Side-chain swaps in a minibinder against an ArpU family regulator

The target is an ArpU family transcriptional regulator, or possibly one domain of it. Its site combines a helical surface near the C-terminus with neighbouring loops and the N-terminal segment.

Target sequence: MDYGMDIDTEKTARIVERFLTHDLERYLRYAGKHRLDLASPKADITGISGSNGNAQEIKLLRNLEAQAVVKAVDLTLLNCSNSSRTPVQTILVELYVKEKSNWAVAQMVGYSSSRFREIKRYALCEFADRFDHWQVVAKVGKFIDLHCYK

Starting minibinder, 90 residues: GREEKAAKWARILALYDELKADPEVQRLREEGTEPAKVATLRLVAERARRYGLSMRDAFIVFQALYADLPEEELRRYGRIFRRIWEAAQR

Co-folded model of the target and the binder:
Amino acid sequence: MDYGMDIDTEKTARIVERFLTHDLERYLRYAGKHRLDLASPKADITGISGSNGNAQEIKLLRNLEAQAVVKAVDLTLLNCSNSSRTPVQTILVELYVKEKSNWAVAQMVGYSSSRFREIKRYALCEFADRFDHWQVVAKVGKFIDLHCYK
Amino acid sequence: GREEKAAKWARILALYDELKADPEVQRLREEGTEPAKVATLRLVAERARRYGLSMRDAFIVFQALYADLPEEELRRYGRIFRRIWEAAQR
């Protein structure tokens, strides 16, 4: 948040990018979701195979926690701004859901590579800002803080 | 450590659940005007102190109650919240 807290925007953007490209893979796997399911207006289908026992109960709880995290990511992407000047949602979905290159997405949104780098940083920081409260709404069990402070 | 962060998160979730169910907060959210959002900020500030939350953590609760705000509006309400929070220290 930018209300009296000094955010290191470059480091925050790197943390968010690592989260979306690396850490999220494990959450998606445990949640029974594919990356392409994110920010998609479709039915939520959970492929949980119920089973019993302590080890299987631990797996179920792990998977339910991952489902909450994936839901928070989904809500964050769906609710990022998407104006023609600041197409944050488009940038994030094209880069991290559809896994297109920076160059391809820069061309799609009509920015030079240097301008795109700036707006990409802005987009990643907006994700971090909004992800805080979507974790509340999705009832994530352990808070994931993507901000870096100066 | 880990237990302190988990306890803080549980308090944020508890405050959110309390305020989401509060009829006055529901009325203010349905109204949706700027004065209603400022009134919600005041309620968040007052109630968050009972939970021992920091200003930052309390503001997460407001964000969750108004999750669809544009980014610039979110920043503006954050600045308003800071003034409300600091005034309540007196």

Every structure and binding change here comes from computational modelling, not measurement. Each round makes one swap in the incumbent, the best binder so far.

Round 1. Binder Ala64, in helix 4, rests against target Val136. Does p.Ala64Asn help or harm binding? Prediction: it harms it severely. The binder can no longer be placed with confidence, perhaps because a larger, polar side chain fits badly against the valine.

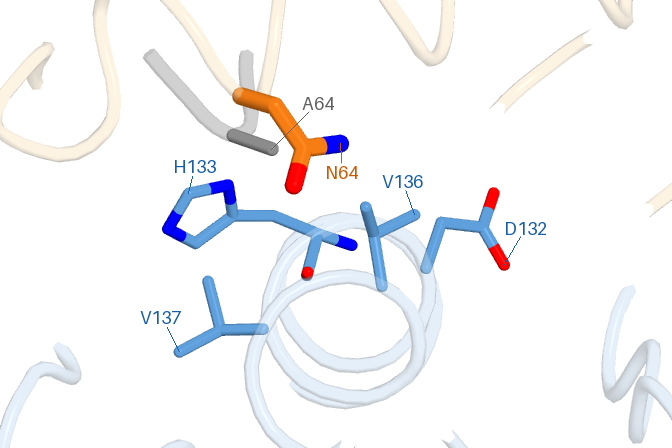
The p.Ala64Asn swap, old side chain gray and new orange, with target Asp132, His133, Val136 and Val137 in blue. Only one of the repeated predictions is pictured each time, with dashes for its possible hydrogen bonds; the text goes by what most predictions agree on, which may be fewer bonds.

Round 2. Binder Glu72, in helix 5, has no lasting contact with the target. Is the p.Glu72Arg variant a worse binder than the incumbent? Prediction: no, it is about equivalent, and the incumbent stays. Arginine finds no steady partner either, which probably explains why reversing the charge matters so little.

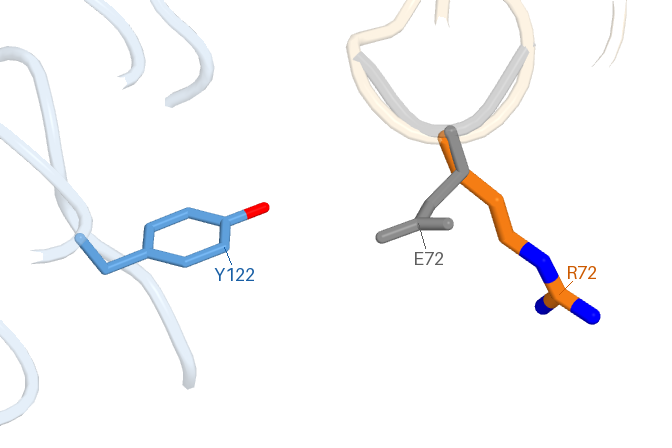
The p.Glu72Arg swap with target Tyr122.

Round 3. Binder Met55, in helix 4, only grazes target Tyr3. What is the binding verdict on p.Met55Trp? Prediction: indifferent, so methionine remains. Tryptophan lies against that tyrosine, while binder Arg56 loses its salt bridge to target Asp132. The gain and the loss may cancel.

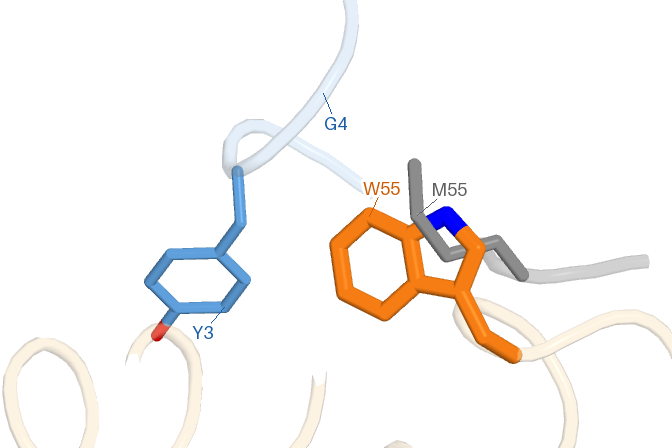
The p.Met55Trp swap with target Tyr3 and Gly4.

Round 4. Binder Glu71, in helix 5, touches target Glu126 and lies close to target Asp129. What would you expect p.Glu71Gln to do to binding? Prediction: probably strengthen it, and this variant becomes the incumbent. Glutamine keeps the contact with target Glu126 and hydrogen-bonds to Asp129. Binder Arg56, Arg79 and Arg82 also gain packing against target Phe143, Asp2 and Gly4, respectively. The likely benefit is relief of repulsion: an amide keeps much of glutamate's shape without its negative charge.

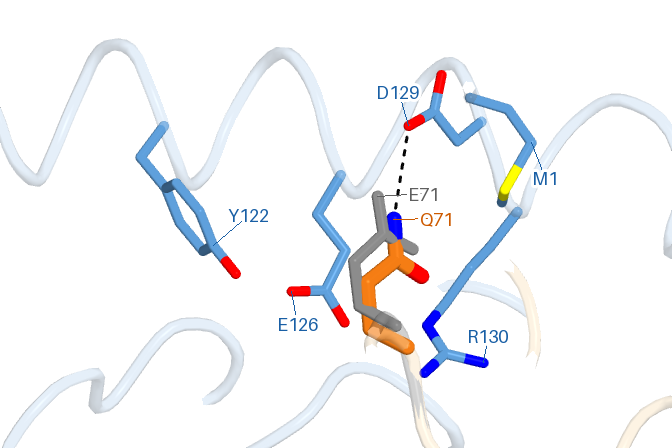
The p.Glu71Gln swap with target Glu126, Asp129 and Arg130.

Round 5. Binder Ala67, in a loop, leans on target Trp134. Does the p.Ala67Pro variant gain or lose affinity? Prediction: it loses a great deal. Proline still meets the tryptophan, but binder Arg56, Gln71 and Arg79 lose their packing against target Phe143, Glu126 and Asp2, respectively. Proline restricts the backbone, so it may reshape the loop and disturb the flanking helices.

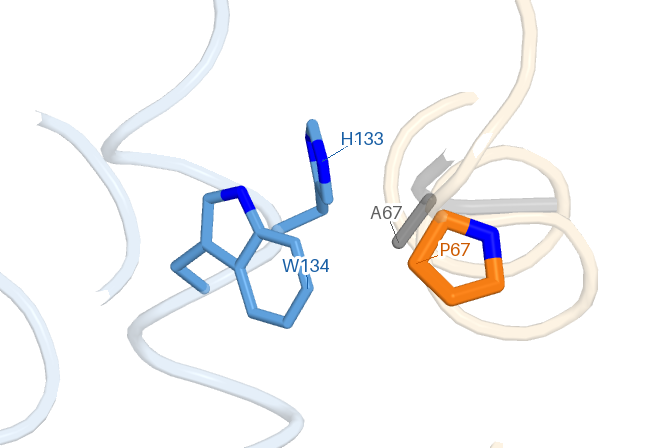
The p.Ala67Pro swap with target His133 and Trp134.

Round 6. Binder Leu74, in helix 5, contacts target Met1. Does p.Leu74Phe help or harm binding? Prediction: it helps greatly, and the swap is carried forward. Phenylalanine sits against target His133 instead, although the packing that the binder's arginines acquire in round 4 disappears. A broad aromatic face against a histidine held in a helix may be worth more than a contact with the chain's end.

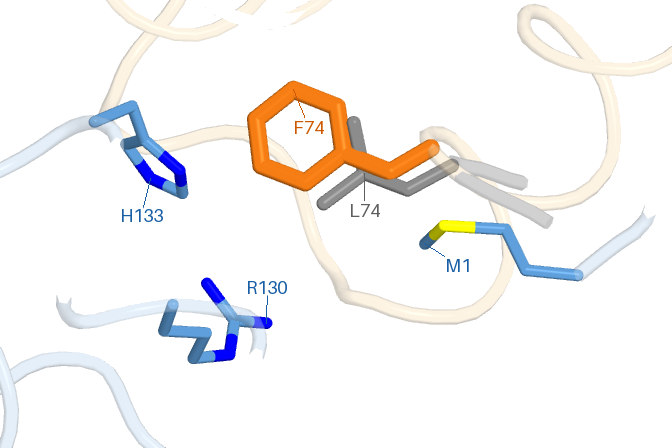
The p.Leu74Phe swap with target Met1, Arg130 and His133.

Round 7. Binder Asp17, in helix 1, forms a salt bridge with target Lys139 in the starting design but only brushes it in the incumbent. Is the p.Asp17Tyr variant worse at binding? Prediction: yes, far worse. No reliable arrangement of the complex emerges. Lost charge attraction or added bulk could be responsible, though so faint a contact hardly explains the size of the loss.

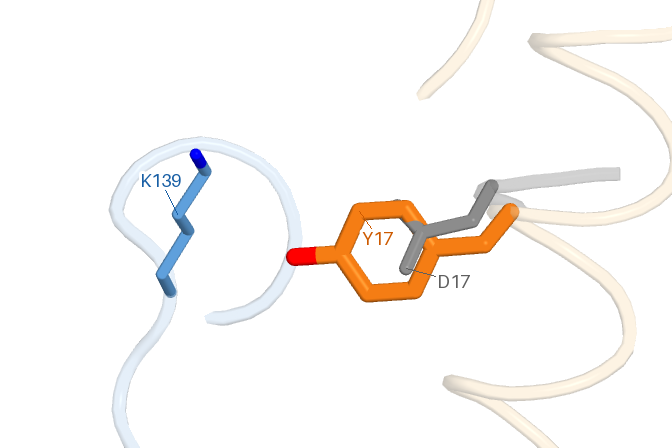
The p.Asp17Tyr swap with target Lys139.

Round 8. Binder Ala64 still sits against target Val136. What is the verdict on p.Ala64Gln? Prediction: unfavorable, with much weaker binding. As with asparagine, the binder's placement becomes uncertain. Both amides are larger and more polar than alanine, so either crowding or the burial of a polar group could be the cause.

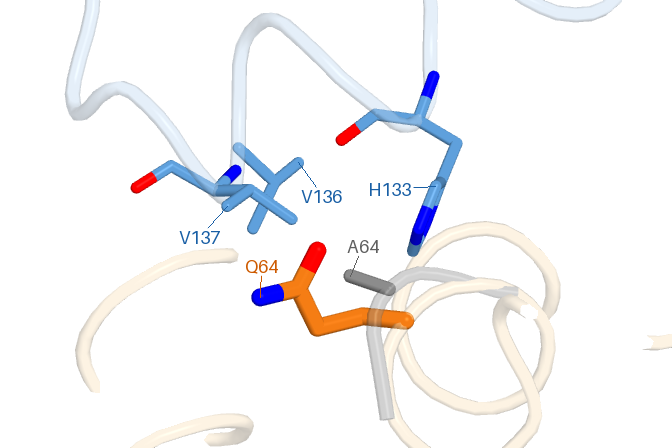
The p.Ala64Gln swap with target His133, Val136 and Val137.

Round 9. Binder Trp9, in helix 1, nestles against target Gln135, Val136 and Phe143 and hydrogen-bonds to the backbone of target Val140. What should p.Trp9Arg do to binding, if anything? Prediction: probably weaken it sharply. The model settles on no convincing complex. Arginine can donate hydrogen bonds, but presumably cannot replace a wide indole ring on this largely nonpolar patch.

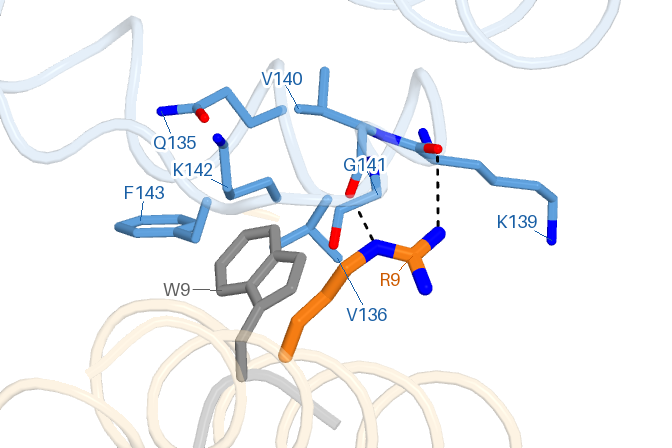
The p.Trp9Arg swap with target Gln135, Val136, Val140 and Phe143.

Round 10. Binder Asp68, in the loop before helix 5, scarcely reaches target Asn79 and Trp134. Does the p.Asp68Lys variant gain or lose affinity? Prediction: it gains affinity and takes over as incumbent. Lysine packs against target Trp134, plausibly because its long hydrocarbon stem and positive charge suit an aromatic ring better than a short carboxylate does.

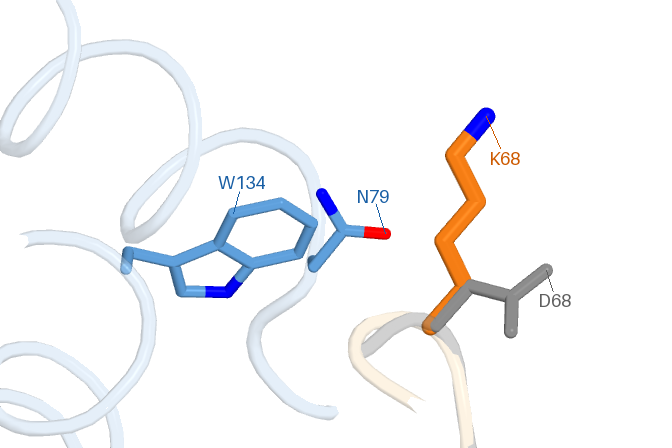
The p.Asp68Lys swap with target Asn79 and Trp134.

Round 11. Binder Tyr16, in helix 1, presses on target Val136. Does p.Tyr16Phe help or harm binding? Prediction: neither, really, and tyrosine stays. Phenylalanine makes the same contact, suggesting that the hydroxyl contributes little.

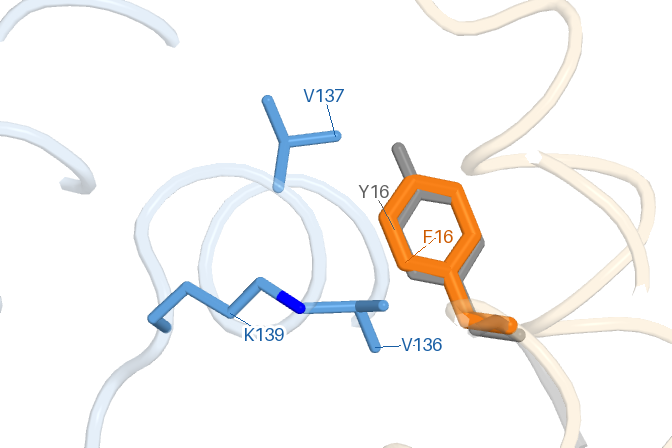
The p.Tyr16Phe swap with target Val136, Val137 and Lys139.

Round 12. Binder Arg56, in helix 4, has several target partners: it touches Tyr3, forms salt bridges with Asp132 and Asp145, and hydrogen-bonds to Tyr149. Is the p.Arg56Leu variant worse than the incumbent? Prediction: yes, it binds less well. Leucine contacts target Met5 instead. Binder Tyr16 gains target Val137, while binder Ile60 loses target Asp132. The new nonpolar contacts apparently cannot repay the loss of the charged network.

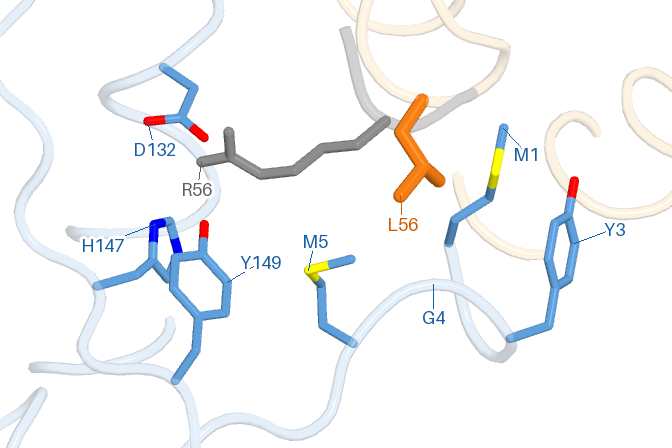
The p.Arg56Leu swap with target Tyr3, Met5, Asp132 and Tyr149.

Round 13. Binder Phe59, in helix 4, lies against target Tyr3. What is the binding verdict on p.Phe59Val? Prediction: no real change, so the incumbent holds. Valine makes no persistent target contact, while binder Gln63 gains a hydrogen bond to target His133. Either the ring contact is worth little or that bond compensates.

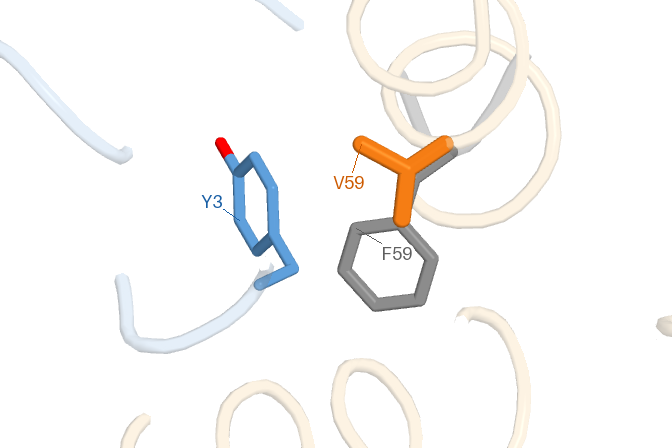
The p.Phe59Val swap with target Tyr3.

Round 14. In this incumbent, binder Met55 packs against target Tyr3. What would you expect p.Met55Asp to do to binding? Prediction: probably nothing, and the swap is set aside. Aspartate keeps the contact. With methionine, tryptophan and aspartate faring alike, the position seems undemanding.

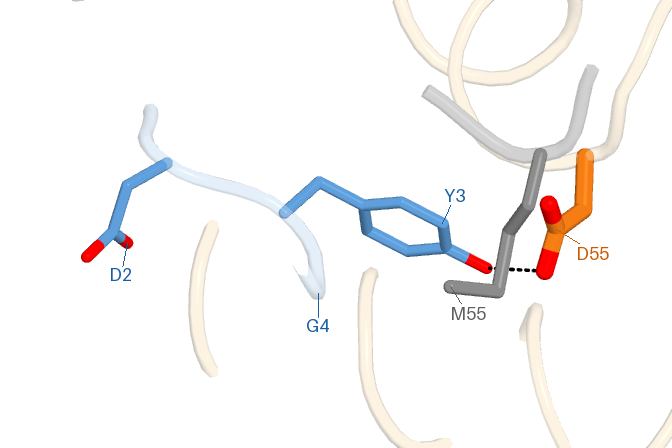
The p.Met55Asp swap with target Asp2, Tyr3 and Gly4.

Round 15. Binder Phe59 still contacts target Tyr3. Does the p.Phe59Trp variant gain or lose affinity? Prediction: neither; affinity is roughly conserved, and phenylalanine stays. Tryptophan keeps the contact, and binder Arg56 and Arg82 add packing against target Tyr149 and Tyr3, respectively. Together with the valine result, this suggests that size matters little here.

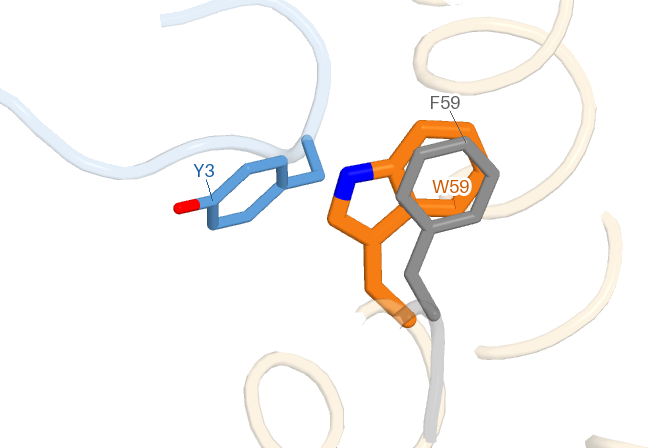
The p.Phe59Trp swap with target Tyr3.

Round 16. Binder Leu69, in the loop, hydrogen-bonds through its backbone to target Arg130. Does p.Leu69Ala help or harm binding? Prediction: neither, leaving the incumbent in place. Alanine makes the same bond, so the leucine side chain appears dispensable for this main-chain interaction.

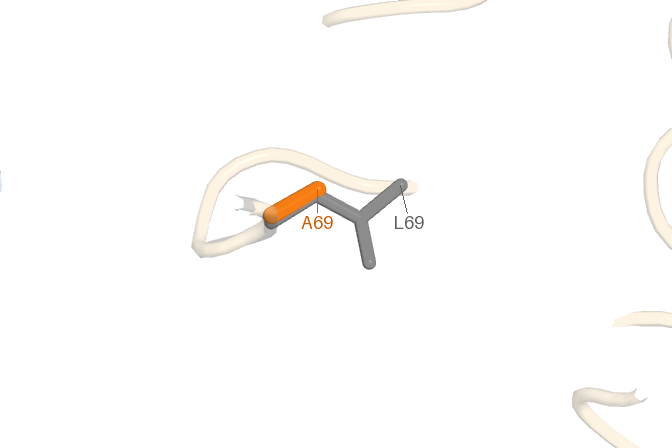
The p.Leu69Ala swap, with no target residue near enough to draw.

Round 17. Binder Gln63, in helix 4, rests on target His133. Is the p.Gln63Leu variant a poorer binder? Prediction: yes, it is poorer. Leucine keeps that contact, binder Tyr16 reaches target Val137, and binder Gln71 hydrogen-bonds to target Asp129, but binder Lys68 leaves target Trp134. That loss, or a nonpolar group in polar surroundings, may be the cost; the contacts do not settle it.

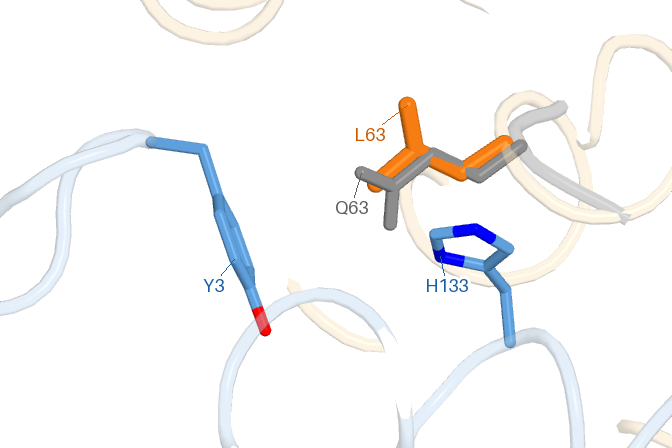
The p.Gln63Leu swap with target Tyr3 and His133.

Round 18. Binder Gln63 again starts against target His133. What is the verdict on p.Gln63Lys? Prediction: unfavorable, with far weaker binding. Lysine forms salt bridges with target Asp129 and Asp132, but the binder shifts. Despite new contacts with target Gly4 and Met5, binder Arg56 loses its bridge to target Asp132 and its hydrogen bond to Tyr149, and binder Phe59 leaves target Tyr3. The lysine may compete with the arginine for the same aspartate.

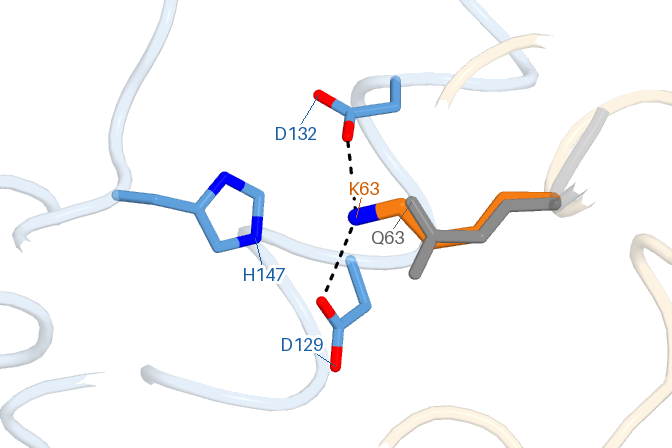
The p.Gln63Lys swap, old binder laid onto the new pose, with target Asp129, Asp132 and His147.

Round 19. Binder Arg82, in helix 5, forms a salt bridge with target Asp2. What would you expect p.Arg82Ile to do to binding? Prediction: probably nothing, and arginine is retained. Isoleucine merely skims the aspartate. A bridge to a potentially mobile chain end may contribute little.

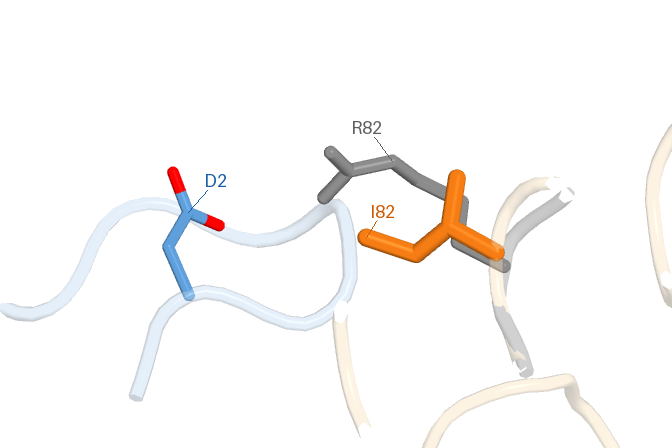
The p.Arg82Ile swap with target Asp2.

The best design carries p.Glu71Gln, p.Leu74Phe and p.Asp68Lys. Its interface is modelled with confidence, and it is predicted to bind far better than the starting design.

Final sequence: GREEKAAKWARILALYDELKADPEVQRLREEGTEPAKVATLRLVAERARRYGLSMRDAFIVFQALYAKLPQEEFRRYGRIFRRIWEAAQR

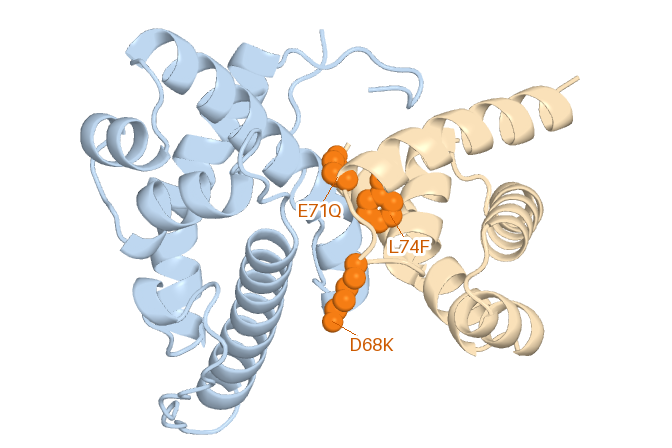
The final complex, target pale blue and binder pale orange, with side chains that differ from the start as orange spheres.

What, then, does this target want? Around its Val136, the predictions favor close nonpolar packing, with binder Trp9, a small Ala64, and either tyrosine or phenylalanine at binder position 16. They favor an aromatic ring at binder position 74 against target His133, and binder Ala67 and Lys68 against target Trp134.

Charge needs careful placement. The predictions favor binder Arg56 bridging target Asp132 and Asp145, and binder Asp17 near target Lys139, but neutral glutamines at binder positions 63 and 71. Binder positions 55, 59, 69, 72 and 82 tolerate the swaps tried.

On the binder, the predictions argue against larger polar residues at 64, proline at 67, arginine at 9, tyrosine at 17, leucine at 56 or 63, and an acid at 71. They also disfavor lysine at 63, whose new salt bridges come at the expense of established contacts.